Designing a nanobody against a Dietzia helix-turn-helix regulator

The surface this nanobody covers is made of helices and adjoining loops, with leucines and alanines lying among charged side chains. It belongs to a helix-turn-helix transcriptional regulator from Dietzia, possibly just one domain of the protein. Nothing here is measured: every structure and every effect on binding is a computed prediction.

Target sequence: MPISDHKFSPMELREREVVRRAIGTVVARLRKAAALSQVEVAEQANMSERELRRIEKGVGGTPLDRLWPLARAINSTPEEIVLEAQKLISADPELG

Starting nanobody: EVQLVESGGGLVQAGGSLRLSCVASGIDLGGRRLAWYRQPPGNERDWVATIIGDLTNYADSVKGRFTVSRDNAKNTLYLQMNSLEPEDTATYYCWDLLSDIWGQGTLVTVSS

The two are predicted to dock like this:
Amino acid sequence: MPISDHKFSPMELREREVVRRAIGTVVARLRKAAALSQVEVAEQANMSERELRRIEKGVGGTPLDRLWPLARAINSTPEEIVLEAQKLISADPELG
Amino acid sequence: EVQLVESGGGLVQAGGSLRLSCVASGIDLGGRRLAWYRQPPGNERDWVATIIGDLTNYADSVKGRFTVSRDNAKNTLYLQMNSLEPEDTATYYCWDLLSDIWGQGTLVTVSS
């Protein structure tokens, strides 16, 4: 059973998983580096703690329009998060 | 293995200046995202400044007073701190996001 309205190939599913993990890793590291709790960041970014937890774990996507308030909450910018996530993606052995 | 070593901390009077250094090994700093954080005594760690390539960003509390830069030939990140205030007293750390490695820190004490 598909999780969304659109069926993805195995490669597309793998890519989406790697991307979500990379973004989640960058967000979590920036948050922890600033000694901020998930509650504090979620509140500042106007999202639920559960939504932020899912983003950091790589199980939930990050809607593009939520990236700006999230980045501000962790002392970052959208371009930094995307750039650093891309570096992690490029180093991933599954995608290269 | 990535290692970051901070130096240049010390005691300075308010209004003074210091330059901190963070020497990296195990990574090449070119194009890499690096940041300075600080932890005041008895308080949580705060972000200070970030450098990615030629792009820099600063916490509001240090804008206009602090400058982050790097020397790729020496594989070293710098933090030039001017017009120091007692509130700048903290242990200063450099941090590499991609490896999640911190330096050991260097103590800056600003006396009135």
């Amino acid at each position: 059973m598909p999780i969304s309205d659109h069926k993805f190939s195995p490669m597309e599913l793998r890519e989406r998983e790697v991307v979500r993990r990379a973004i989640g890793t960058v967000v979590a590291r920036l948050r922890k580096a600033a000694a901020l709790s998930q509650v504090e960041v979620a509140e500042q970014a106007n999202m639920s703690e559960r939504e932020l937890r899912r983003i950091e774990k790589g199980v939930g996507g990050t809607p593009l329009d939520r990236l700006w308030p999230l980045a501000r909450a962790i002392n970052s910018t959208p371009e930094e998060i995307v750039l650093e996530a891309q570096k992690l993606i490029s180093a991933d052995p599954e995608l290269g | 293995e990535v290692q970051l070593v901070e130096s240049g901390g010390g005691l300075v009077q308010a209004g003074g200046s210091l330059r901190l250094s963070c020497v990296a090994s195990g990574i090449d700093l070119g194009g890499r995202r690096l940041a300075w954080y600080r932890q005041p005594p008895g308080n949580e760690r705060d972000w200070v400044a970030t450098i990615i390539g030629d792009l820099t960003n600063y916490a509001d509390s240090v804008k206009g007073r602090f400058t982050v830069s790097r020397d790729n030939a020496k594989n070293t990140l710098y933090l030039q701190m001017n017009s120091l205030e007692p509130e700048d007293t903290a242990t200063y750390y450099c941090w590499d996001l991609l490896s999640d490695i911190w330096g050991q820190g260097t103590l800056v004490t600003v006396s009135s």

Numbering is sequential along each chain and follows no antibody scheme. Each round mutates the incumbent, the best design so far, and is compared with it.

Problem 1. The binder's L98, in CDR3, rests against target K87 and L88, and its backbone hydrogen-bonds to R29. What does L98S do?

Solution. It is predicted to diminish binding sharply, and the incumbent stays. No reliable complex emerges. Serine is probably too small and polar to cover L88 and the hydrocarbon stem of K87.

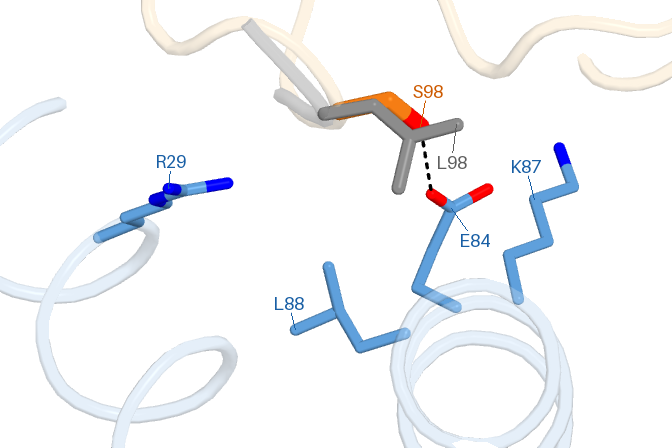
L98S near target R29, E84, K87 and L88, with the old side chain gray, the new one orange and target residues blue. Throughout, dashed lines are the polar contacts of just the one model drawn; the description keeps to bonds found in a majority of the models.

Problem 2. In CDR2, the binder's I52 lies against target E80. What follows from I52L?

Solution. This mutation is predicted to boost binding and is carried forward. Leucine keeps the E80 contact and also reaches target L83. It branches farther from the backbone than isoleucine, which may give a better fit.

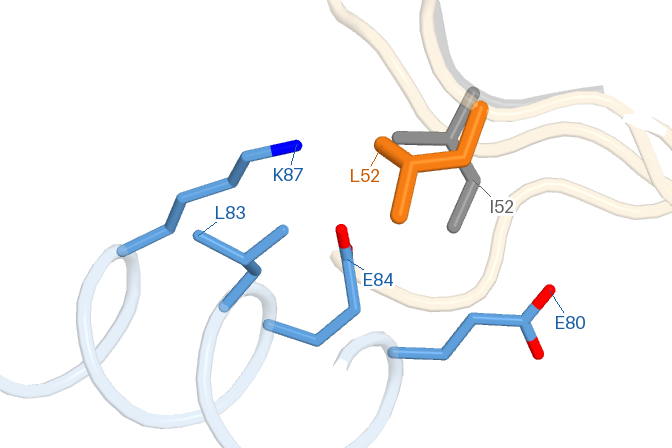
I52L with target E80, L83, E84 and K87.

Problem 3. The binder's R33, in CDR1, forms a salt bridge with target E80 and leans on E84. How does R33Y fare?

Solution. Predicted binding is essentially unchanged, so the incumbent stands. Tyrosine touches target L30, E80 and E84, while binder E44 loses contact with target A35. Broader packing may offset the lost salt bridge.

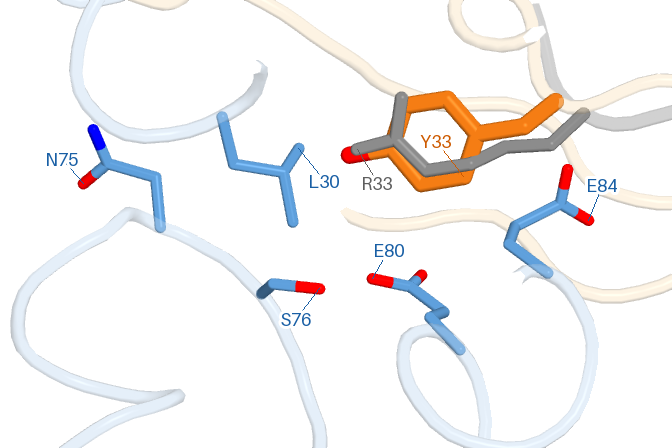
R33Y with target L30, E80 and E84.

Problem 4. What if the same arginine, with its contacts to target E80 and E84, undergoes R33K?

Solution. The change is predicted to diminish binding greatly and is discarded. The model cannot place the binder with confidence. Positive charge alone seems insufficient; lysine lacks the broad, flat end that arginine and tyrosine share.

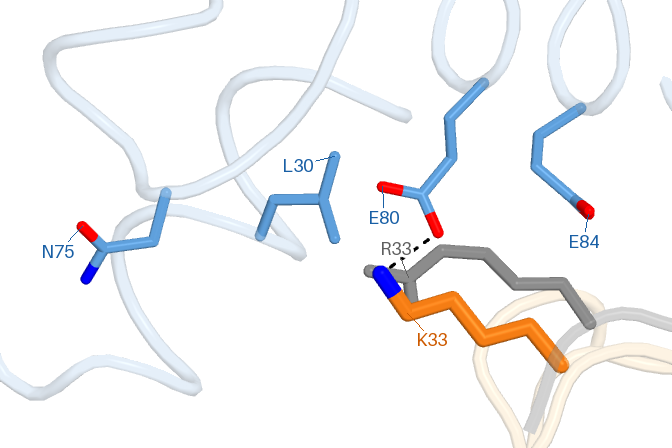
R33K with target L30, E80 and E84.

Problem 5. And what does R33N make of those contacts with target E80 and E84?

Solution. Asparagine is predicted to diminish binding steeply, so arginine remains. There is no dependable complex to inspect, but this short side chain probably supplies neither arginine's reach nor tyrosine's packing.

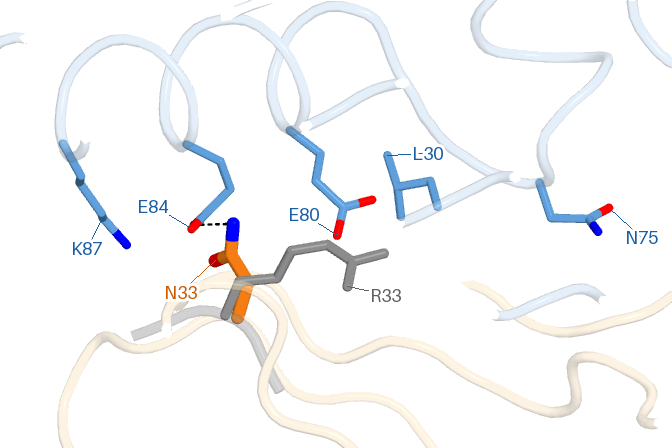
R33N with target L30, E80 and E84.

Problem 6. The binder's R32, in CDR1, only grazes target K87, while D100, in CDR3, sits against R29. What comes of R32L/D100G?

Solution. Together they are predicted to diminish binding severely, and neither is kept. The binding arrangement becomes uncertain. Glycine removes a side chain and may loosen the loop, but neither mutation can be blamed separately.

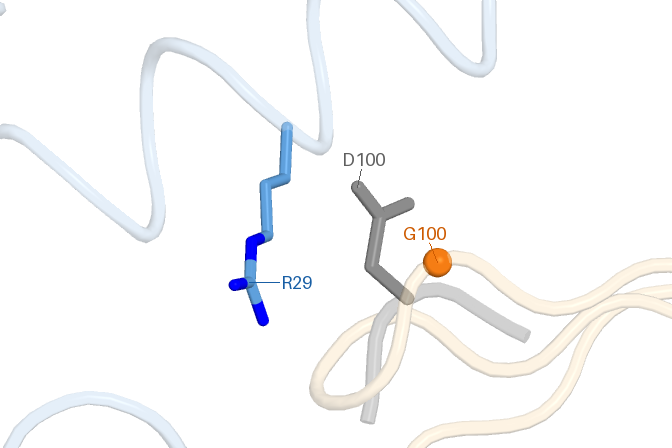
D100G, one of the two mutations, beside target R29.

Problem 7. The binder's N57, in CDR2, hydrogen-bonds to target E80. What does N57R bring?

Solution. Arginine is predicted to boost binding, making this the new incumbent. It forms a salt bridge with E80, hydrogen-bonds to the backbone of target N75 and lies along S76 and T77. Tying helix and loop together apparently outweighs two losses: binder G31's backbone hydrogen bond to target K87, and L52's contact with L83.

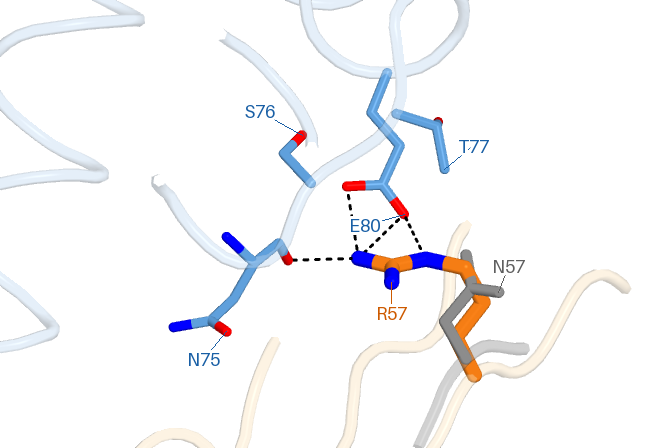
N57R with target N75, S76, T77 and E80.

Problem 8. In this incumbent, the binder's D100 both touches target R29 and forms a salt bridge with it. What about D100W?

Solution. Tryptophan is predicted to diminish binding heavily and is dropped. It touches target R29 and K32, and binder L97 gains packing against R29. A bulky neutral ring may suit this positive patch less well than a small acid, despite the added contacts.

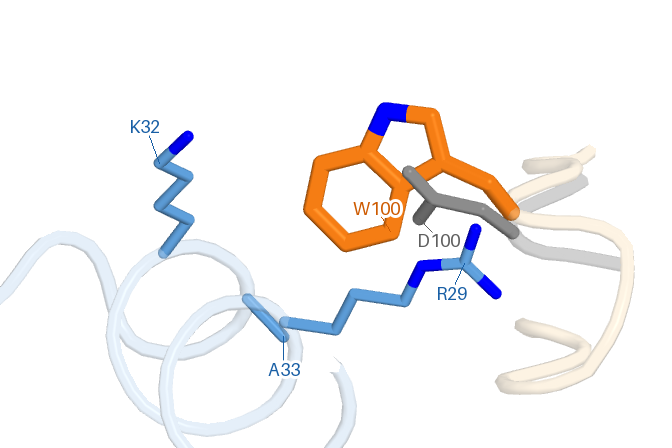
D100W with target R29, K32 and A33.

Problem 9. The binder's L97, in CDR3, nestles against target V26, L30 and E84, with a backbone hydrogen bond to R29. What is the effect of L97N?

Solution. It is predicted to diminish binding greatly, so leucine stays. No trustworthy complex results. Asparagine is close to leucine in size, but its amide would probably give up water without finding partners on V26 and L30.

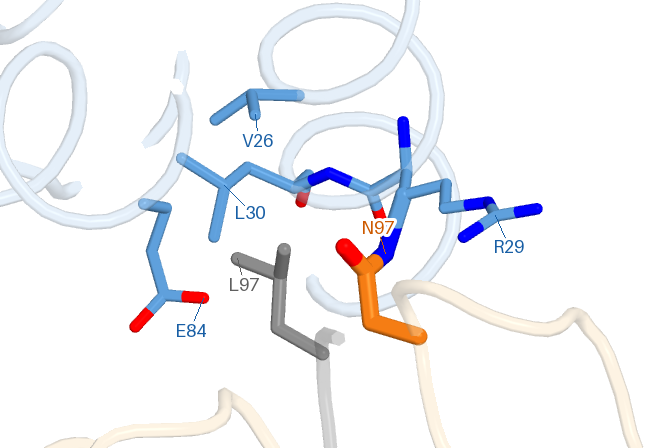
L97N with target V26, R29, L30 and E84.

Problem 10. Return to binder L98, which covers target K87 and L88 and bonds to R29 through its backbone. How does L98E compare?

Solution. Glutamate is predicted to diminish binding sharply and is rejected. It keeps the R29 bond and forms a salt bridge with K87, but loses L88 and brings negative charge close to target E84. Together with serine's result, this suggests the position needs hydrophobic bulk.

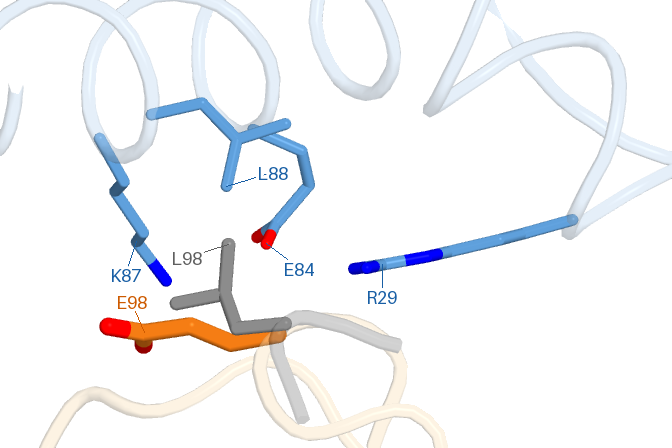
L98E with target R29, E84, K87 and L88.

Problem 11. The binder's S99, in CDR3, just brushes target R29. What happens with S99W?

Solution. The mutation is predicted to diminish binding, and serine is retained. Tryptophan also makes only glancing contact with R29, so the contacts do not explain the decline.

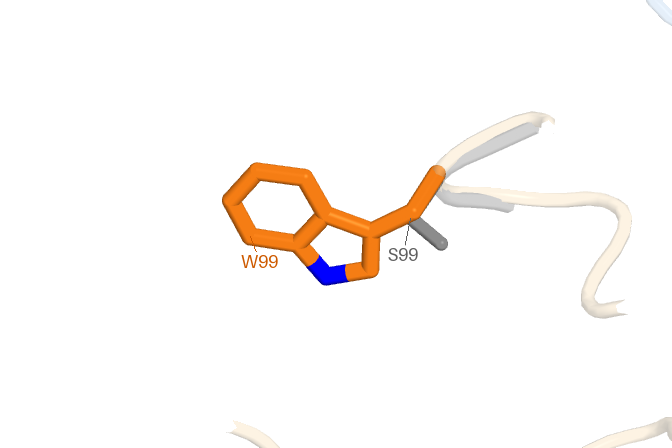
S99W, with no target residue close enough to be drawn.

Problem 12. The binder's R57 links target E80 to the loop from N75 to T77. What does R57Y do there?

Solution. Tyrosine is predicted to diminish binding substantially, and the incumbent holds. It touches T77 and hydrogen-bonds to target E79. That is probably poor compensation for the E80 salt bridge and the N75 backbone bond.

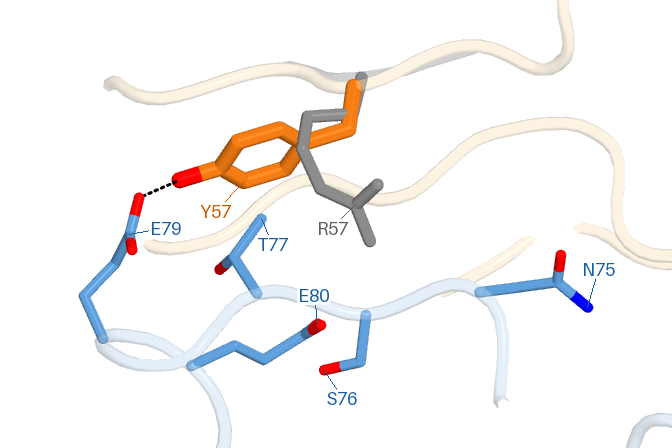
R57Y with target N75, S76, T77, E79 and E80.

Problem 13. Consider binder L97 again, set against target V26, L30 and E84. What follows from L97Q?

Solution. This too is predicted to diminish binding severely and is set aside. The model finds no convincing placement. Two amides of different lengths behave alike, which points to polarity as the likely difficulty.

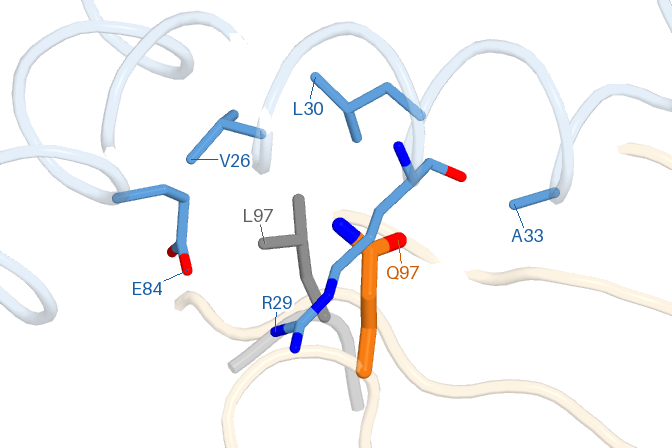
L97Q with target V26, R29, L30, A33 and E84.

Problem 14. The binder's R33 still contacts target E80 and E84, while L55, in CDR2, has no persistent target contact. How does R33Y/L55S fare?

Solution. The pair is predicted to boost binding and becomes the incumbent. Y33 lies against target L30, E80 and E84, and S55 makes no lasting contact. Binder G31 regains its bond to target K87, while D100 loses its salt bridge with R29. R33Y alone was neutral before R57 arrived, so the gain could come from serine, from tyrosine in its new setting, or from both.

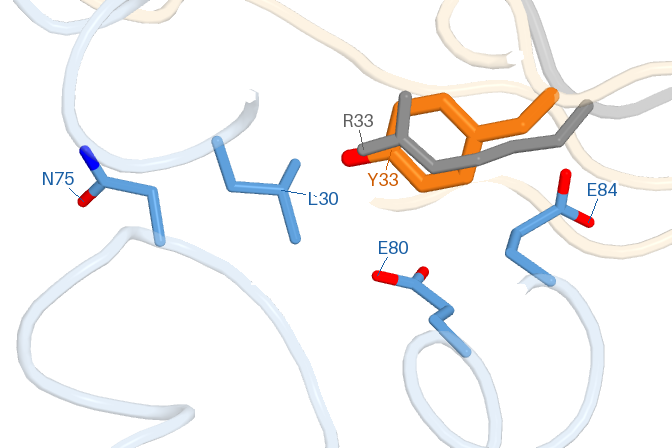
R33Y, one of the two mutations, with target L30, N75, E80 and E84.

Problem 15. With Y33 and S55 in place, binder R57 still holds target E80 and the N75 to T77 loop. What does R57Y do now?

Solution. Once more it is predicted to diminish binding greatly, so arginine stays. This time tyrosine rests only against E80. The result in both backgrounds suggests that arginine's charge and reach matter here.

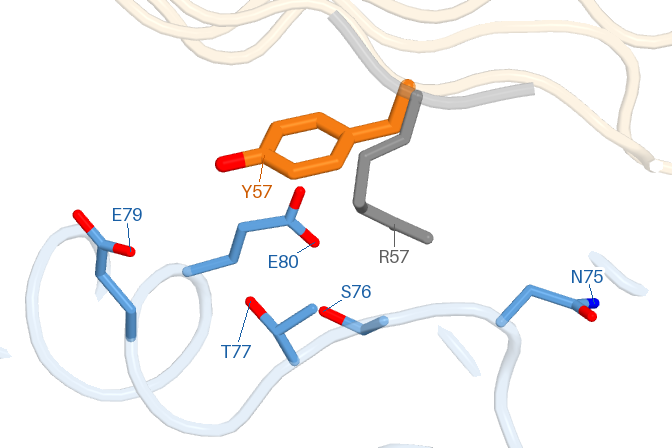
R57Y in the new background, with target N75, S76, T77, E79 and E80.

Problem 16. The binder's Y33 covers target L30, E80 and E84. What comes of Y33W?

Solution. Tryptophan is predicted to diminish binding and is not adopted. It keeps all three contacts and adds a hydrogen bond to E80, and binder D100 recovers its salt bridge with target R29. These contacts leave the decline unexplained, though the larger ring may fit less comfortably.

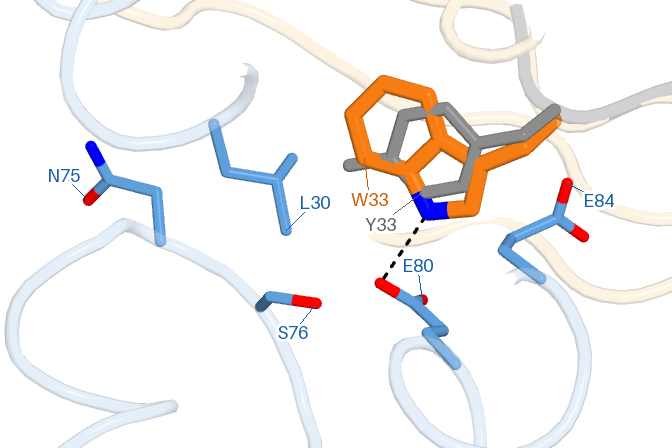
Y33W with target L30, E80 and E84.

The best design overall is the incumbent from round 14, carrying R33Y/I52L/L55S/N57R. Its interface is modelled with confidence, and it is predicted to bind far better than the starting nanobody.

Final nanobody: EVQLVESGGGLVQAGGSLRLSCVASGIDLGGRYLAWYRQPPGNERDWVATILGDSTRYADSVKGRFTVSRDNAKNTLYLQMNSLEPEDTATYYCWDLLSDIWGQGTLVTVSS

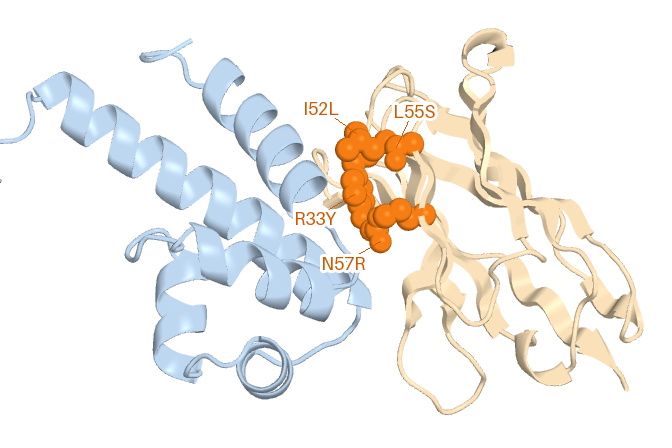
The final complex, with the target pale blue, the binder pale orange and side chains that differ from the start as orange spheres.

What, then, does this target want? The predictions favor leucines at binder positions 97 and 98, the first against target V26 and L30 and the second against K87 and L88. They favor arginine at 57, joining target E80 to the N75 to T77 loop, and leucine over isoleucine at 52. Position 33 suits tyrosine or arginine, with tyrosine accompanied by S55 in the best design. Binder Y37, R45, W95 and W102 surround target A33, and W47 meets N75, though none of these was varied.

The predictions argue against polar replacements at binder positions 97 and 98, lysine or asparagine at 33, tyrosine at 57, and tryptophan at 33, 99 or 100, where aspartate remains the preferred choice. An added hydrogen bond or salt bridge does not by itself improve predicted binding; the side chain must also suit its surroundings.